# Fitting a nanobody to a glutamate-rich face of a MoaD family protein

A surface crowded with glutamates is awkward to bind, because every carboxylate that gets covered gives up water and needs something in return. That is the problem at this site on a MoaD family protein from a Desulfobacteraceae bacterium, where acidic side chains mix with arginines and a few hydrophobic residues.

Target sequence: MKIRVKGYLTVRKAMNGQASLEIEAEELTVTELLEMLCNRYGEDLRCMIFDPETQGQSQDIKILVNGRHFRHLPEGLDSRLKDGDEVSIFPLMAGG

Starting nanobody: QVQLQESGGGLVQPGGSLRLSCAASGDVSRIHLMGWYRQSPGKQRELVATINSRGHTAHVYSVKGRFTISRENAKNAWYLQMNSLKPEDTGVYYCHALLRPFLSSWGQGTQVTVSS

A model of the two together, with the target as the first chain:
């Protein structure tokens, strides 16, 4: 299956400026995708996605799967991705 | 703290098989996700397969049907069975144990070479 990942603003910068990345995999969950990205791009991305104090998903970013926040998926971060899914990662910015 | 040691790499002909092992010691009961990654020279380290604490597995498309990740709880060991090996599978294979987002361990890596 193919998954499209889009990083925006500072997230895109942490992904080496890549606006869109295509991942070919089977049976990936949102968590597994996020770990793969962090292991690929390093600690800057990991600190954006996860909060080092709580070890949970950072409140300073938003993760959407096909335009829906992952929290609204049946199994949240453990939800399995499907062929053609788009995962978008946004920083939450001041002034918004 | 978790220490990981890979073994089982080597040189194999295309179409051959290898079984990689990852032995874990230390606080192994806290491992949330175990994974195998590989790295070819000049490329970034890429995911191959994962297995979570519930036994659910995932793998990248390029290894679907050829590689199987598994675990043996009694030995605190994880395995990657690699069948139908291709030259593009060549690289250093690492096991990775995730306990929480900012606490994980990598093994030292084991070389897999598939030569025609």
């Amino acid at each position: 299956m193919k998954i499209r990942v889009k990083g925006y603003l500072t997230v895109r910068k942490a992904m080496n400026g890549q606006a869109s990345l295509e991942i070919e995999a089977e049976e990936l969950t949102v968590t597994e995708l996020l770990e793969m990205l962090c292991n690929r791009y390093g600690e800057d991305l990991r600190c954006m996605i996860f909060d080092p104090e709580t070890q949970g998903q950072s409140q300073d970013i938003k993760i959407l799967v096909n335009g829906r926040h992952f929290r609204h998926l049946p199994e949240g971060l453990d939800s399995r991705l499907k062929d053609g899914d788009e995962v978008s990662i946004f920083p939450l910015m001041a002034g918004g | 703290q978790v220490q990981l040691q890979e073994s089982g790499g080597g040189l194999v002909q295309p179409g051959g098989s290898l079984r990689l092992s990852c032995a874990a010691s230390g606080d192994v009961s806290r491992i949330h996700l175990m994974g195998w990654y590989r790295q070819s020279p000049g490329k970034q380290r890429e995911l191959v397969a994962t297995i979570n604490s519930r036994g659910h597995t995932a793998h990248v498309y390029s290894v679907k049907g050829r590689f199987t990740i598994s675990r043996e709880n009694a030995k605190n060991a994880w395995y990657l069975q690699m069948n139908s090996l291709k030259p593009e599978d060549t690289g250093v294979y690492y096991c990775h144990a995730l306990l929480r987002p900012f606490l994980s361990s990598w093994g030292q890596g084991t070389q897999v070479t598939v030569s025609s």

All structures and outcomes here are computed predictions, and real binding may differ. Numbering is sequential along each chain, with no antibody scheme applied. Each design is made from the best design so far, initially the starting nanobody, which has no reliably modelled position on the target.

## Pro101Ile

Binder Pro101 sits in CDR3, with no contacts that can yet be assigned. The Pro101Ile variant shows essentially unchanged predicted binding and is not kept. Ile101 lies against target Phe50 and its backbone hydrogen-bonds to target Arg46, but these contacts bring no clear gain.

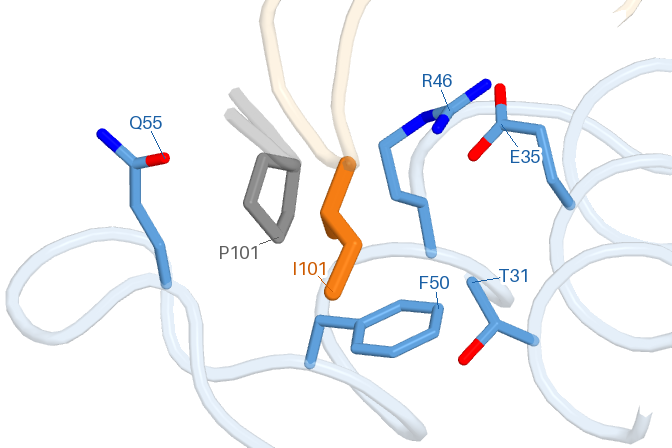
Pro101Ile near target Arg46 and Phe50, with the old side chain in gray, the new one in orange and target residues in blue. Throughout, dashed lines are the polar contacts of just the one model drawn; the discussion ignores those that don't recur across predictions.

## Thr50Ala + Arg100Met + Phe102Gln

These substitutions change binder Thr50 in CDR2 and Arg100 and Phe102 in CDR3, none with a known partner. Here the combination lowers predicted binding. The variant cannot be placed reliably either, so no contacts explain the loss.

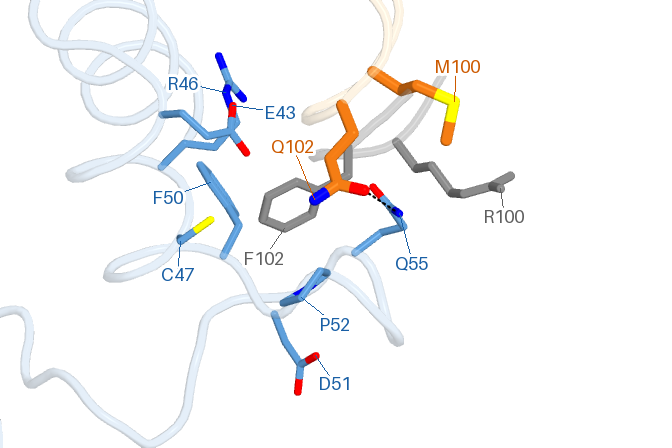
Phe102Gln and Arg100Met, with target Arg46, Phe50, Pro52 and Gln55.

## Leu33Glu + Thr50Val + Leu103Asp

Binder leucines in CDR1 and CDR3 become acids and Thr50 loses its hydroxyl, again with no earlier contacts to go on. This variant is predicted to engage the target less strongly than the starting design. Its position remains uncertain, so repulsion from the acidic surface is only a guess.

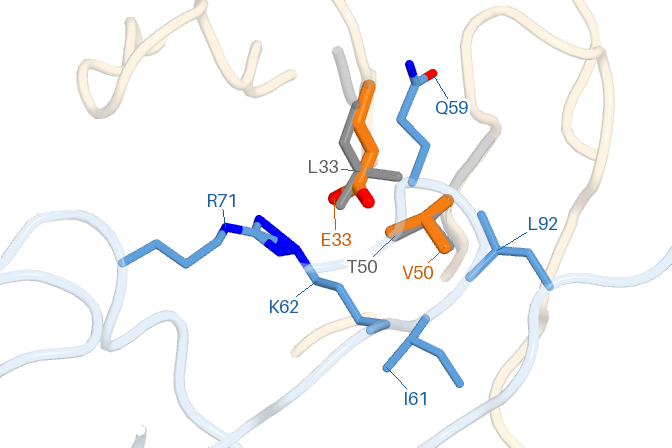
Leu33Glu and Thr50Val, with the old binder overlaid on the new pose near target Ile61, Lys62 and Arg71.

## Leu33Thr + Pro101Asp + Phe102Glu

In the still unplaced binder, Leu33 becomes smaller and polar while neighbouring CDR3 residues become acidic. The variant shows reduced predicted binding, and the starting design stays. No dependable complex emerges to say which substitution is responsible.

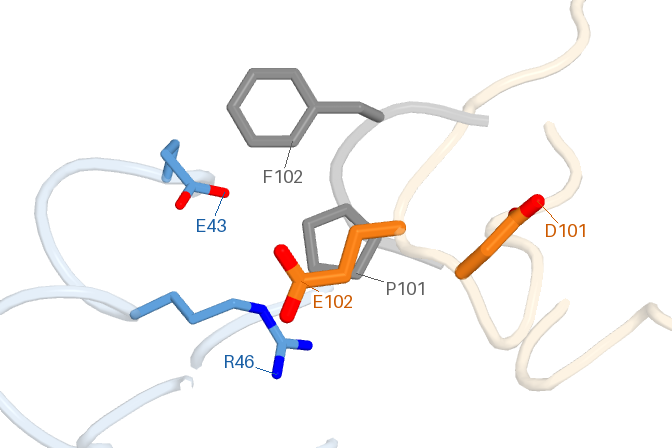
Phe102Glu and Pro101Asp, with the old binder overlaid on the new pose near target Glu43 and Arg46.

## Leu98Asn + Phe102Tyr

Both substitutions give hydrogen-bonding groups to hydrophobic CDR3 positions that have no assigned partners. Here the pair raises predicted binding greatly and becomes the best design so far.

The complex is now well defined. Binder Asn98 rests against target Glu35 and hydrogen-bonds to target Asn39. Binder Tyr102 nestles among target Arg46, Phe50, Asp51, Pro52 and Gln55, hydrogen-bonding to the target backbone at Arg46, Cys47 and Phe50, while its own backbone bonds to Gln55. Such directional bonds probably fix the loop in one register, though the substitutions share the credit.

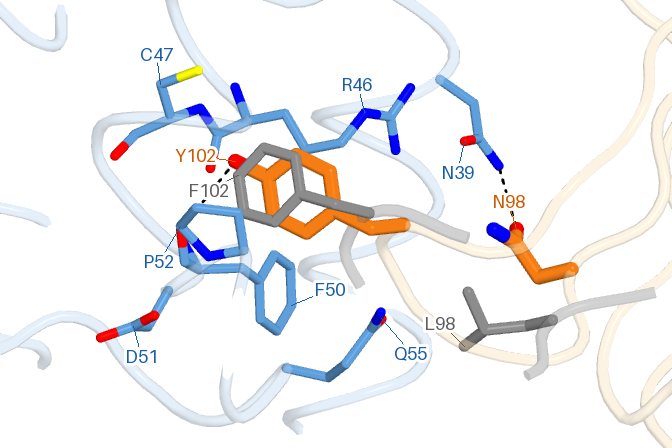
Phe102Tyr and Leu98Asn, with target Asn39, Arg46, Cys47, Phe50 and Gln55.

## Asn52Tyr + Arg54Tyr

In CDR2, binder Asn52 hydrogen-bonds to target Glu32 and the backbone of target Glu27. Binder Arg54 forms salt bridges with both glutamates, although it lies near target Arg80. The double tyrosine variant is predicted to engage the target far less strongly than the best design so far.

The nanobody sits differently, with Tyr52 bonding to target Thr29 and Asp78 and Tyr54 only grazing the surface. Bulky neutral rings seem poor replacements for a compact amide and a positive charge here.

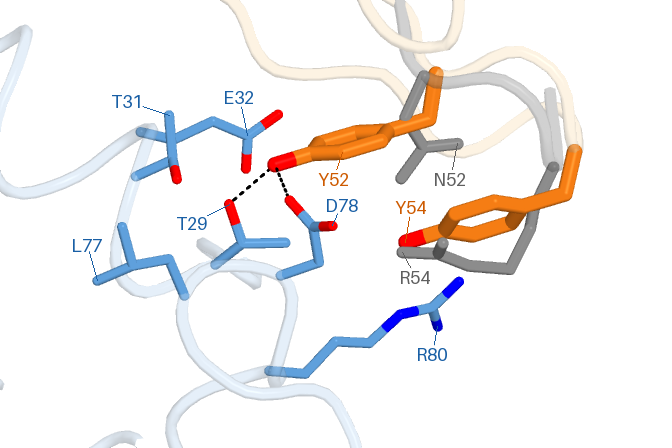
Asn52Tyr and Arg54Tyr, with the old binder overlaid on the new pose near target Thr29, Glu32, Asp78 and Arg80.

## Leu33Trp + Asn52Asp + Tyr102Phe

Binder Leu33 lightly brushes target Glu32, Glu35 and Met36, binder Asn52 bonds to target Glu27 and Glu32, and the Tyr102 hydroxyl bonds to the target backbone. The triple variant shows greatly reduced predicted binding and no longer has a dependable placement. Added bulk, an acid beside acids and the missing hydroxyl could each contribute.

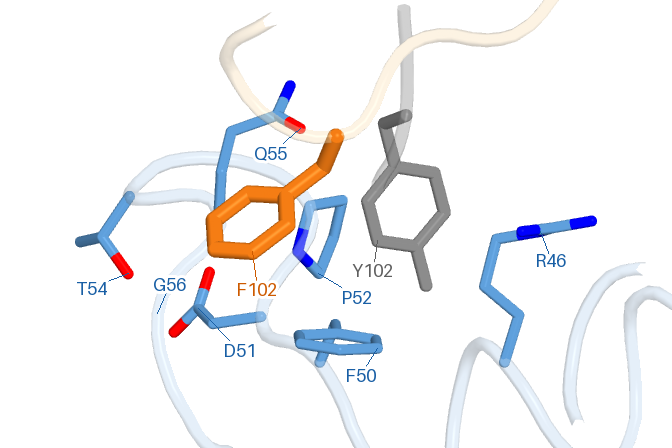
Tyr102Phe, with the variant overlaid on the earlier pose near target Arg46, Phe50, Pro52 and Gln55.

## His32Arg + Thr57Trp + Arg100Leu

This design alters every CDR. Binder His32 hydrogen-bonds to target Glu35, Thr57 bonds to target Glu26, and Arg100 leans on target Gln55. Here the combination raises predicted binding and is carried forward.

Arg32 makes a salt bridge with Glu35, and Leu100 keeps the Gln55 contact. Trp57 retains backbone pairing with Glu26 while spreading across the target strand from Glu24 to Glu26, and binder His56 gains a hydrogen bond to Glu26. The broader packing is a plausible reason, but no substitution is isolated.

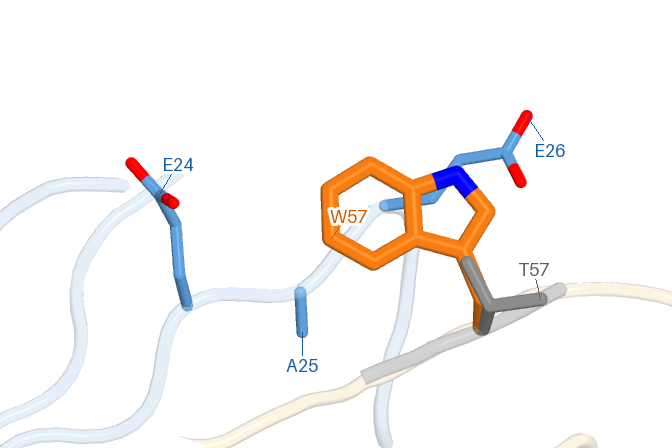
Thr57Trp, with target Glu24, Ala25 and Glu26.

## Pro101Leu

Binder Pro101 now fits against target Glu35, Phe50 and Gln55, with a backbone hydrogen bond to target Arg46. The Pro101Leu variant is predicted to engage the target far less strongly than the best design so far.

Leu101 keeps most of those contacts, but both it and Leu100 lose Gln55, and binder Asn52 and Tyr102 give up bonds to the target backbone at Glu27 and Arg46, respectively. Proline probably holds CDR3 in a useful shape. Isoleucine may have been tolerated earlier because there was no settled interface to disturb.

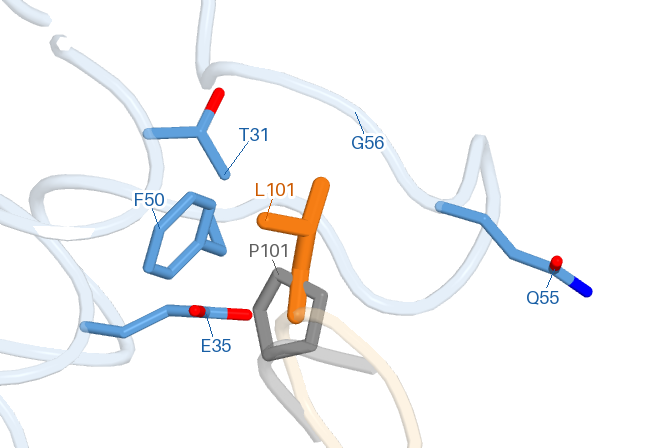
Pro101Leu, with target Glu35, Phe50 and Gln55.

## Arg32Tyr + Pro101Ala + Tyr102Phe

Binder Arg32 pairs with target Glu35, while Pro101 and Tyr102 hold the region around target Phe50. The variant shows reduced predicted binding. Tyr32 still hydrogen-bonds to Glu35, but Ala101 has no stable contact and Phe102 touches only target Gln55. A loosened CDR3 apparently outweighs new packing by framework Tyr61 against target Lys2 and Glu22.

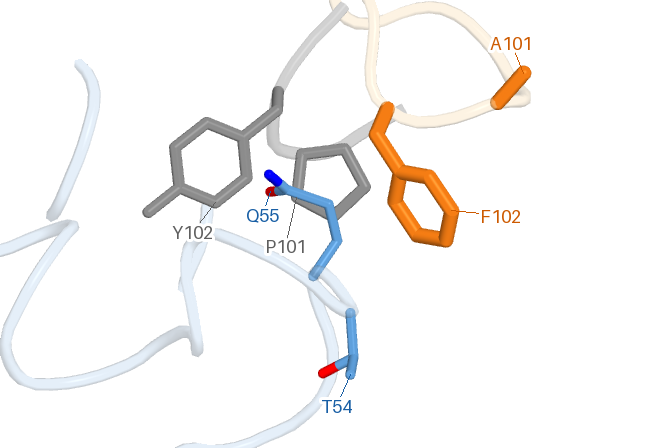
Tyr102Phe and Pro101Ala, with the old binder overlaid on the new pose near target Thr54 and Gln55.

## Ala58Thr

Binder Ala58 in CDR2 tucks against target Ala25 and Met36. Here Ala58Thr lowers predicted binding sharply. Threonine touches the same residues, but neighbouring binder His59 loses its packing against target Glu24. The space probably suits a methyl group, with a branched, polar side chain disturbing the fit along the strand.

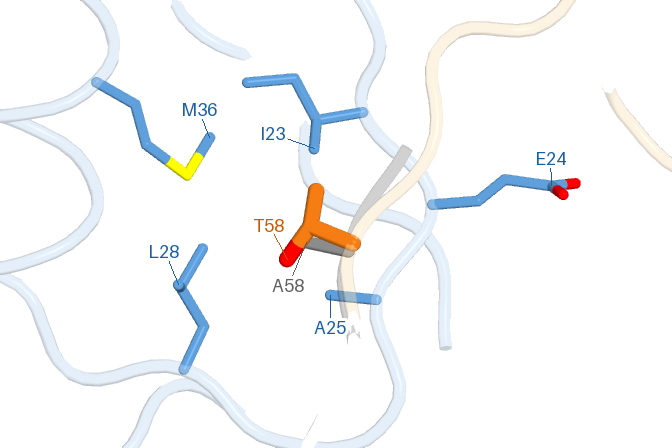
Ala58Thr, with target Glu24, Ala25, Leu28 and Met36.

## Arg54Thr

Binder Arg54 forms a salt bridge with target Glu27 while sitting near the like charge of target Arg80. The Arg54Thr variant is predicted to engage the target less strongly than the best design so far. Thr54 finds no lasting partner, and binder Asn52 and His56 lose hydrogen bonds to target Glu27 and Glu26, respectively. The salt bridge seems worth more than relief from any repulsion.

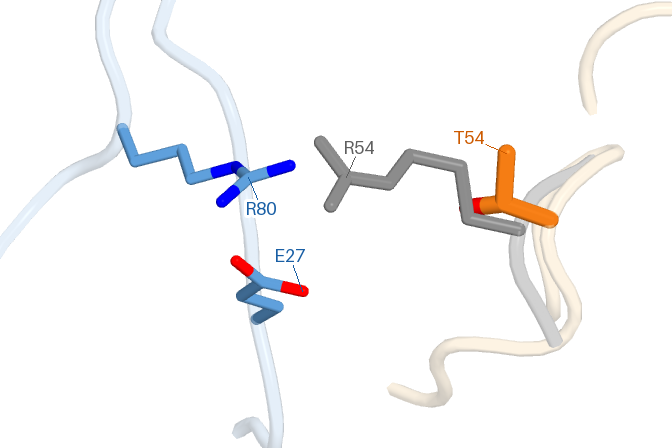
Arg54Thr, with target Glu27 and Arg80.

## His56Gly

Binder His56 in CDR2 hydrogen-bonds to target Glu26 and lies against target Glu26 and Glu27. The His56Gly variant shows improved predicted binding and becomes the best design so far.

Glycine hardly reaches either glutamate, yet binder Ala58 gains contact with target Leu28, and binder Tyr61 with target Lys2 and Ile23. Less bulk or greater backbone freedom may let the segment settle more closely. A side chain can make a hydrogen bond and still be a net cost.

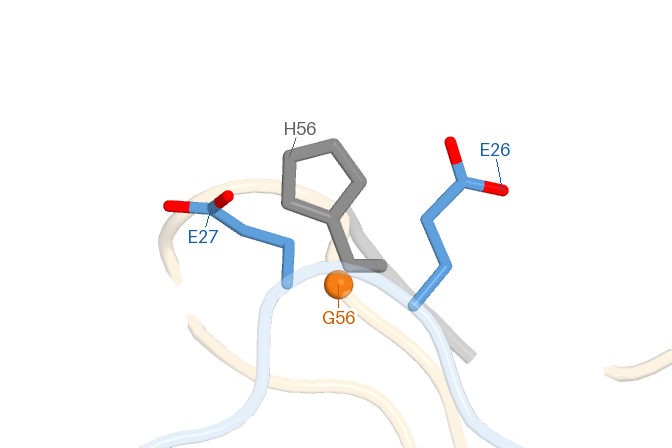
His56Gly, with target Glu26 and Glu27.

## Arg54Ser + Gly56Leu + Tyr102Phe

Binder Arg54 now bridges target Glu27 and Glu32, Gly56 skims target Glu26 and Glu27, and Tyr102 bonds to the backbone of target Cys47. Here the combination lowers predicted binding greatly.

Leu56 packs against Glu26 and Glu27, and Phe102 stays in place without the hydroxyl bond, while Ser54 loses steady contact. The recently gained packing with target Leu28 and Ile23 also disappears. Lost polar bonds and restored bulk may both matter.

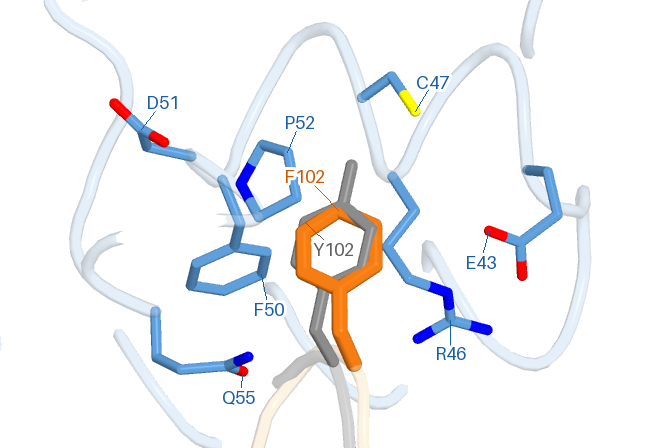
Tyr102Phe, with target Arg46, Cys47, Phe50, Pro52 and Gln55.

## Asn98Leu

This reverts binder Asn98, which touches target Glu35 and hydrogen-bonds to target Asn39. The Asn98Leu variant is predicted to engage the target far less strongly than the best design so far. Leucine still touches Glu35 but cannot make the hydrogen bond, and framework Tyr37 and Gln44 lose packing against target Arg40 and Asn16. Since the side chains are similar in size, the amide is probably what counts.

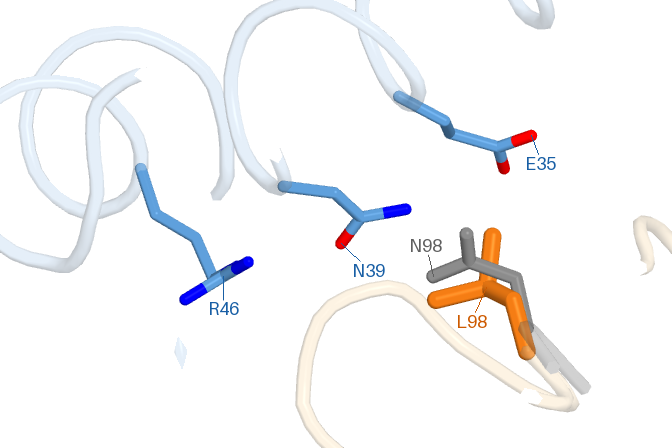
Asn98Leu, with target Glu35, Asn39 and Arg46.

## Arg32Lys + Leu33Phe

In CDR1, binder Arg32 pairs with target Glu35 and Leu33 rests on target Glu32. The variant shows greatly reduced predicted binding. Lysine preserves the salt bridge, but Phe33 moves onto Glu35, and binder Asn98 and Pro101 lose their packing there. Crowding of CDR3 by the ring is a reasonable reading, although lysine cannot be ruled out.

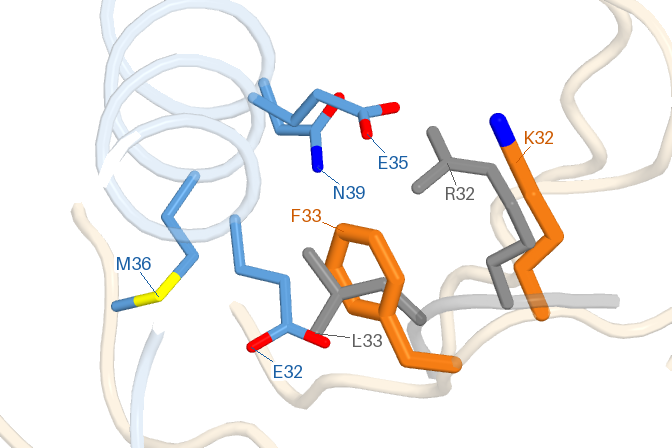
Leu33Phe and Arg32Lys, with target Glu32, Glu35, Met36 and Asn39.

## Asn52Asp

Binder Asn52 hydrogen-bonds to target Glu32 and the backbone of target Glu27. Here Asn52Asp lowers predicted binding severely, leaving no reliable placement. Aspartate has nearly the same shape, but replaces a hydrogen-bond donor with a negative charge beside glutamates. That probable mismatch could also account for the earlier triple variant containing it.

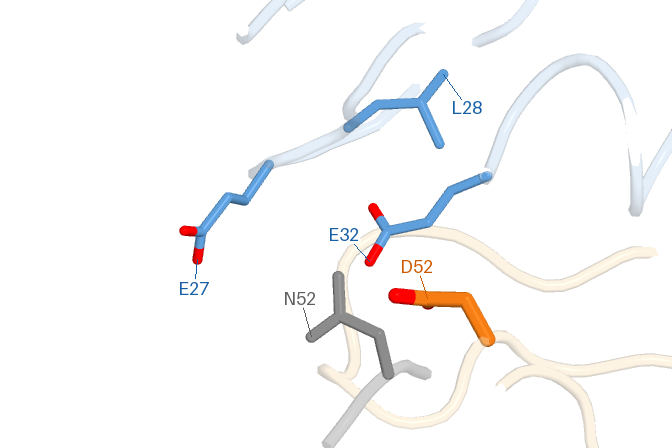
Asn52Asp, with target Glu27, Leu28 and Glu32.

## Arg32His

Binder Arg32, the salt-bridge partner of target Glu35, returns to histidine. This variant is predicted to engage the target about as strongly as the best design so far, so arginine stays. His32 hydrogen-bonds to Glu35 and packs against it, apparently an adequate substitute. This suggests that the earlier gain involving His32Arg owes more to Thr57Trp, Arg100Leu or both.

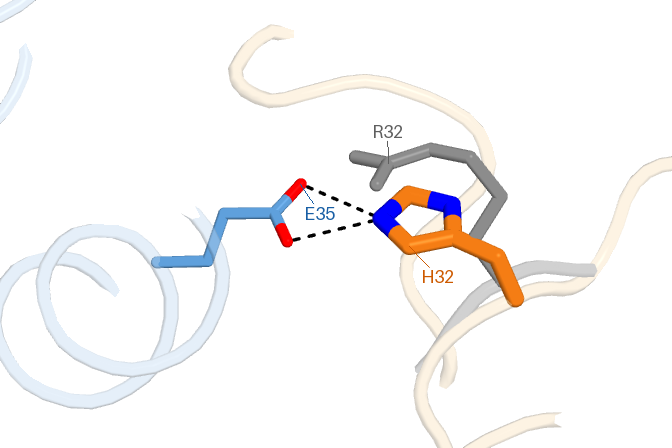
Arg32His, with target Glu35.

## Arg54Lys + Asn98Arg

Binder Arg54 pairs with target Glu27 and Glu32 and also bonds to the Glu27 backbone, while Asn98 bonds to target Asn39. The variant shows greatly reduced predicted binding.

Lys54 keeps the charge but makes no stable contact, perhaps lacking arginine's reach and spread of donors. Arg98 still bonds to Asn39 but brings positive charge near target Arg46. Either change could drive the loss.

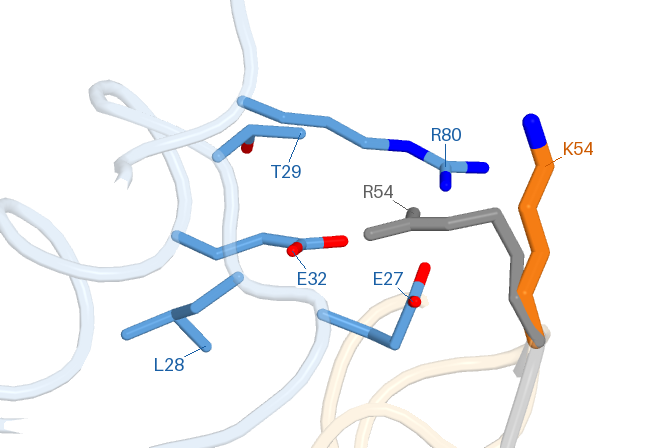
Arg54Lys, with target Glu27, Glu32 and Arg80.

## What this target wants from a binder

The best design overall carries His32Arg + His56Gly + Thr57Trp + Leu98Asn + Arg100Leu + Phe102Tyr. It has a confidently modelled interface and is predicted to bind far better than the start.

Final sequence: QVQLQESGGGLVQPGGSLRLSCAASGDVSRIRLMGWYRQSPGKQRELVATINSRGGWAHVYSVKGRFTISRENAKNAWYLQMNSLKPEDTGVYYCHANLLPYLSSWGQGTQVTVSS

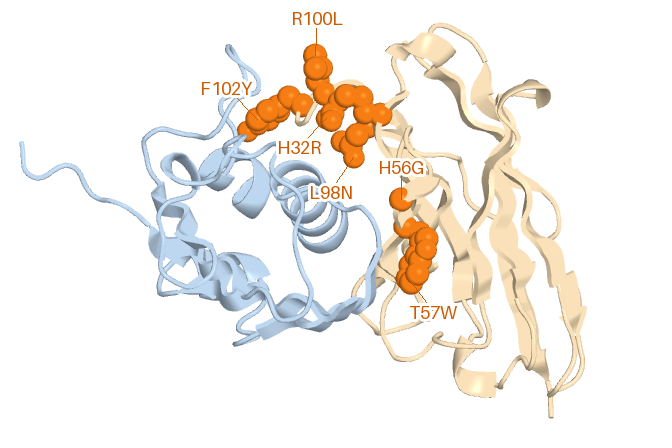
The final complex, with the target in pale blue, the binder in pale orange and side chains that differ from the start as orange spheres.

In binder CDR3, the predictions favor an amide at 98 for target Asn39, proline at 101, and tyrosine at 102 for the pocket around target Cys47 and Phe50. Single substitutions support the first two, whereas tyrosine is only tested alongside other changes.

In CDR2, they favor Asn52 and Arg54 facing target Glu27 and Glu32, then glycine at 56 and alanine at 58 for a close fit. Binder Trp57 and His59 pair their backbones with the target strand, and the tryptophan ring probably adds useful packing. In CDR1, binder position 32 accepts arginine or histidine opposite target Glu35. Framework Tyr37, Arg45 and Trp106 also gather around target Asn39, though they are never varied.

The predictions argue against an acid at binder position 52, losing arginine at 54, extra bulk at 56 or 58, and leucine at 98 or 101, with weaker evidence against aromatics at 33. Overall they favor well-placed hydrogen-bond donors, with neighbours small enough to let them reach the target.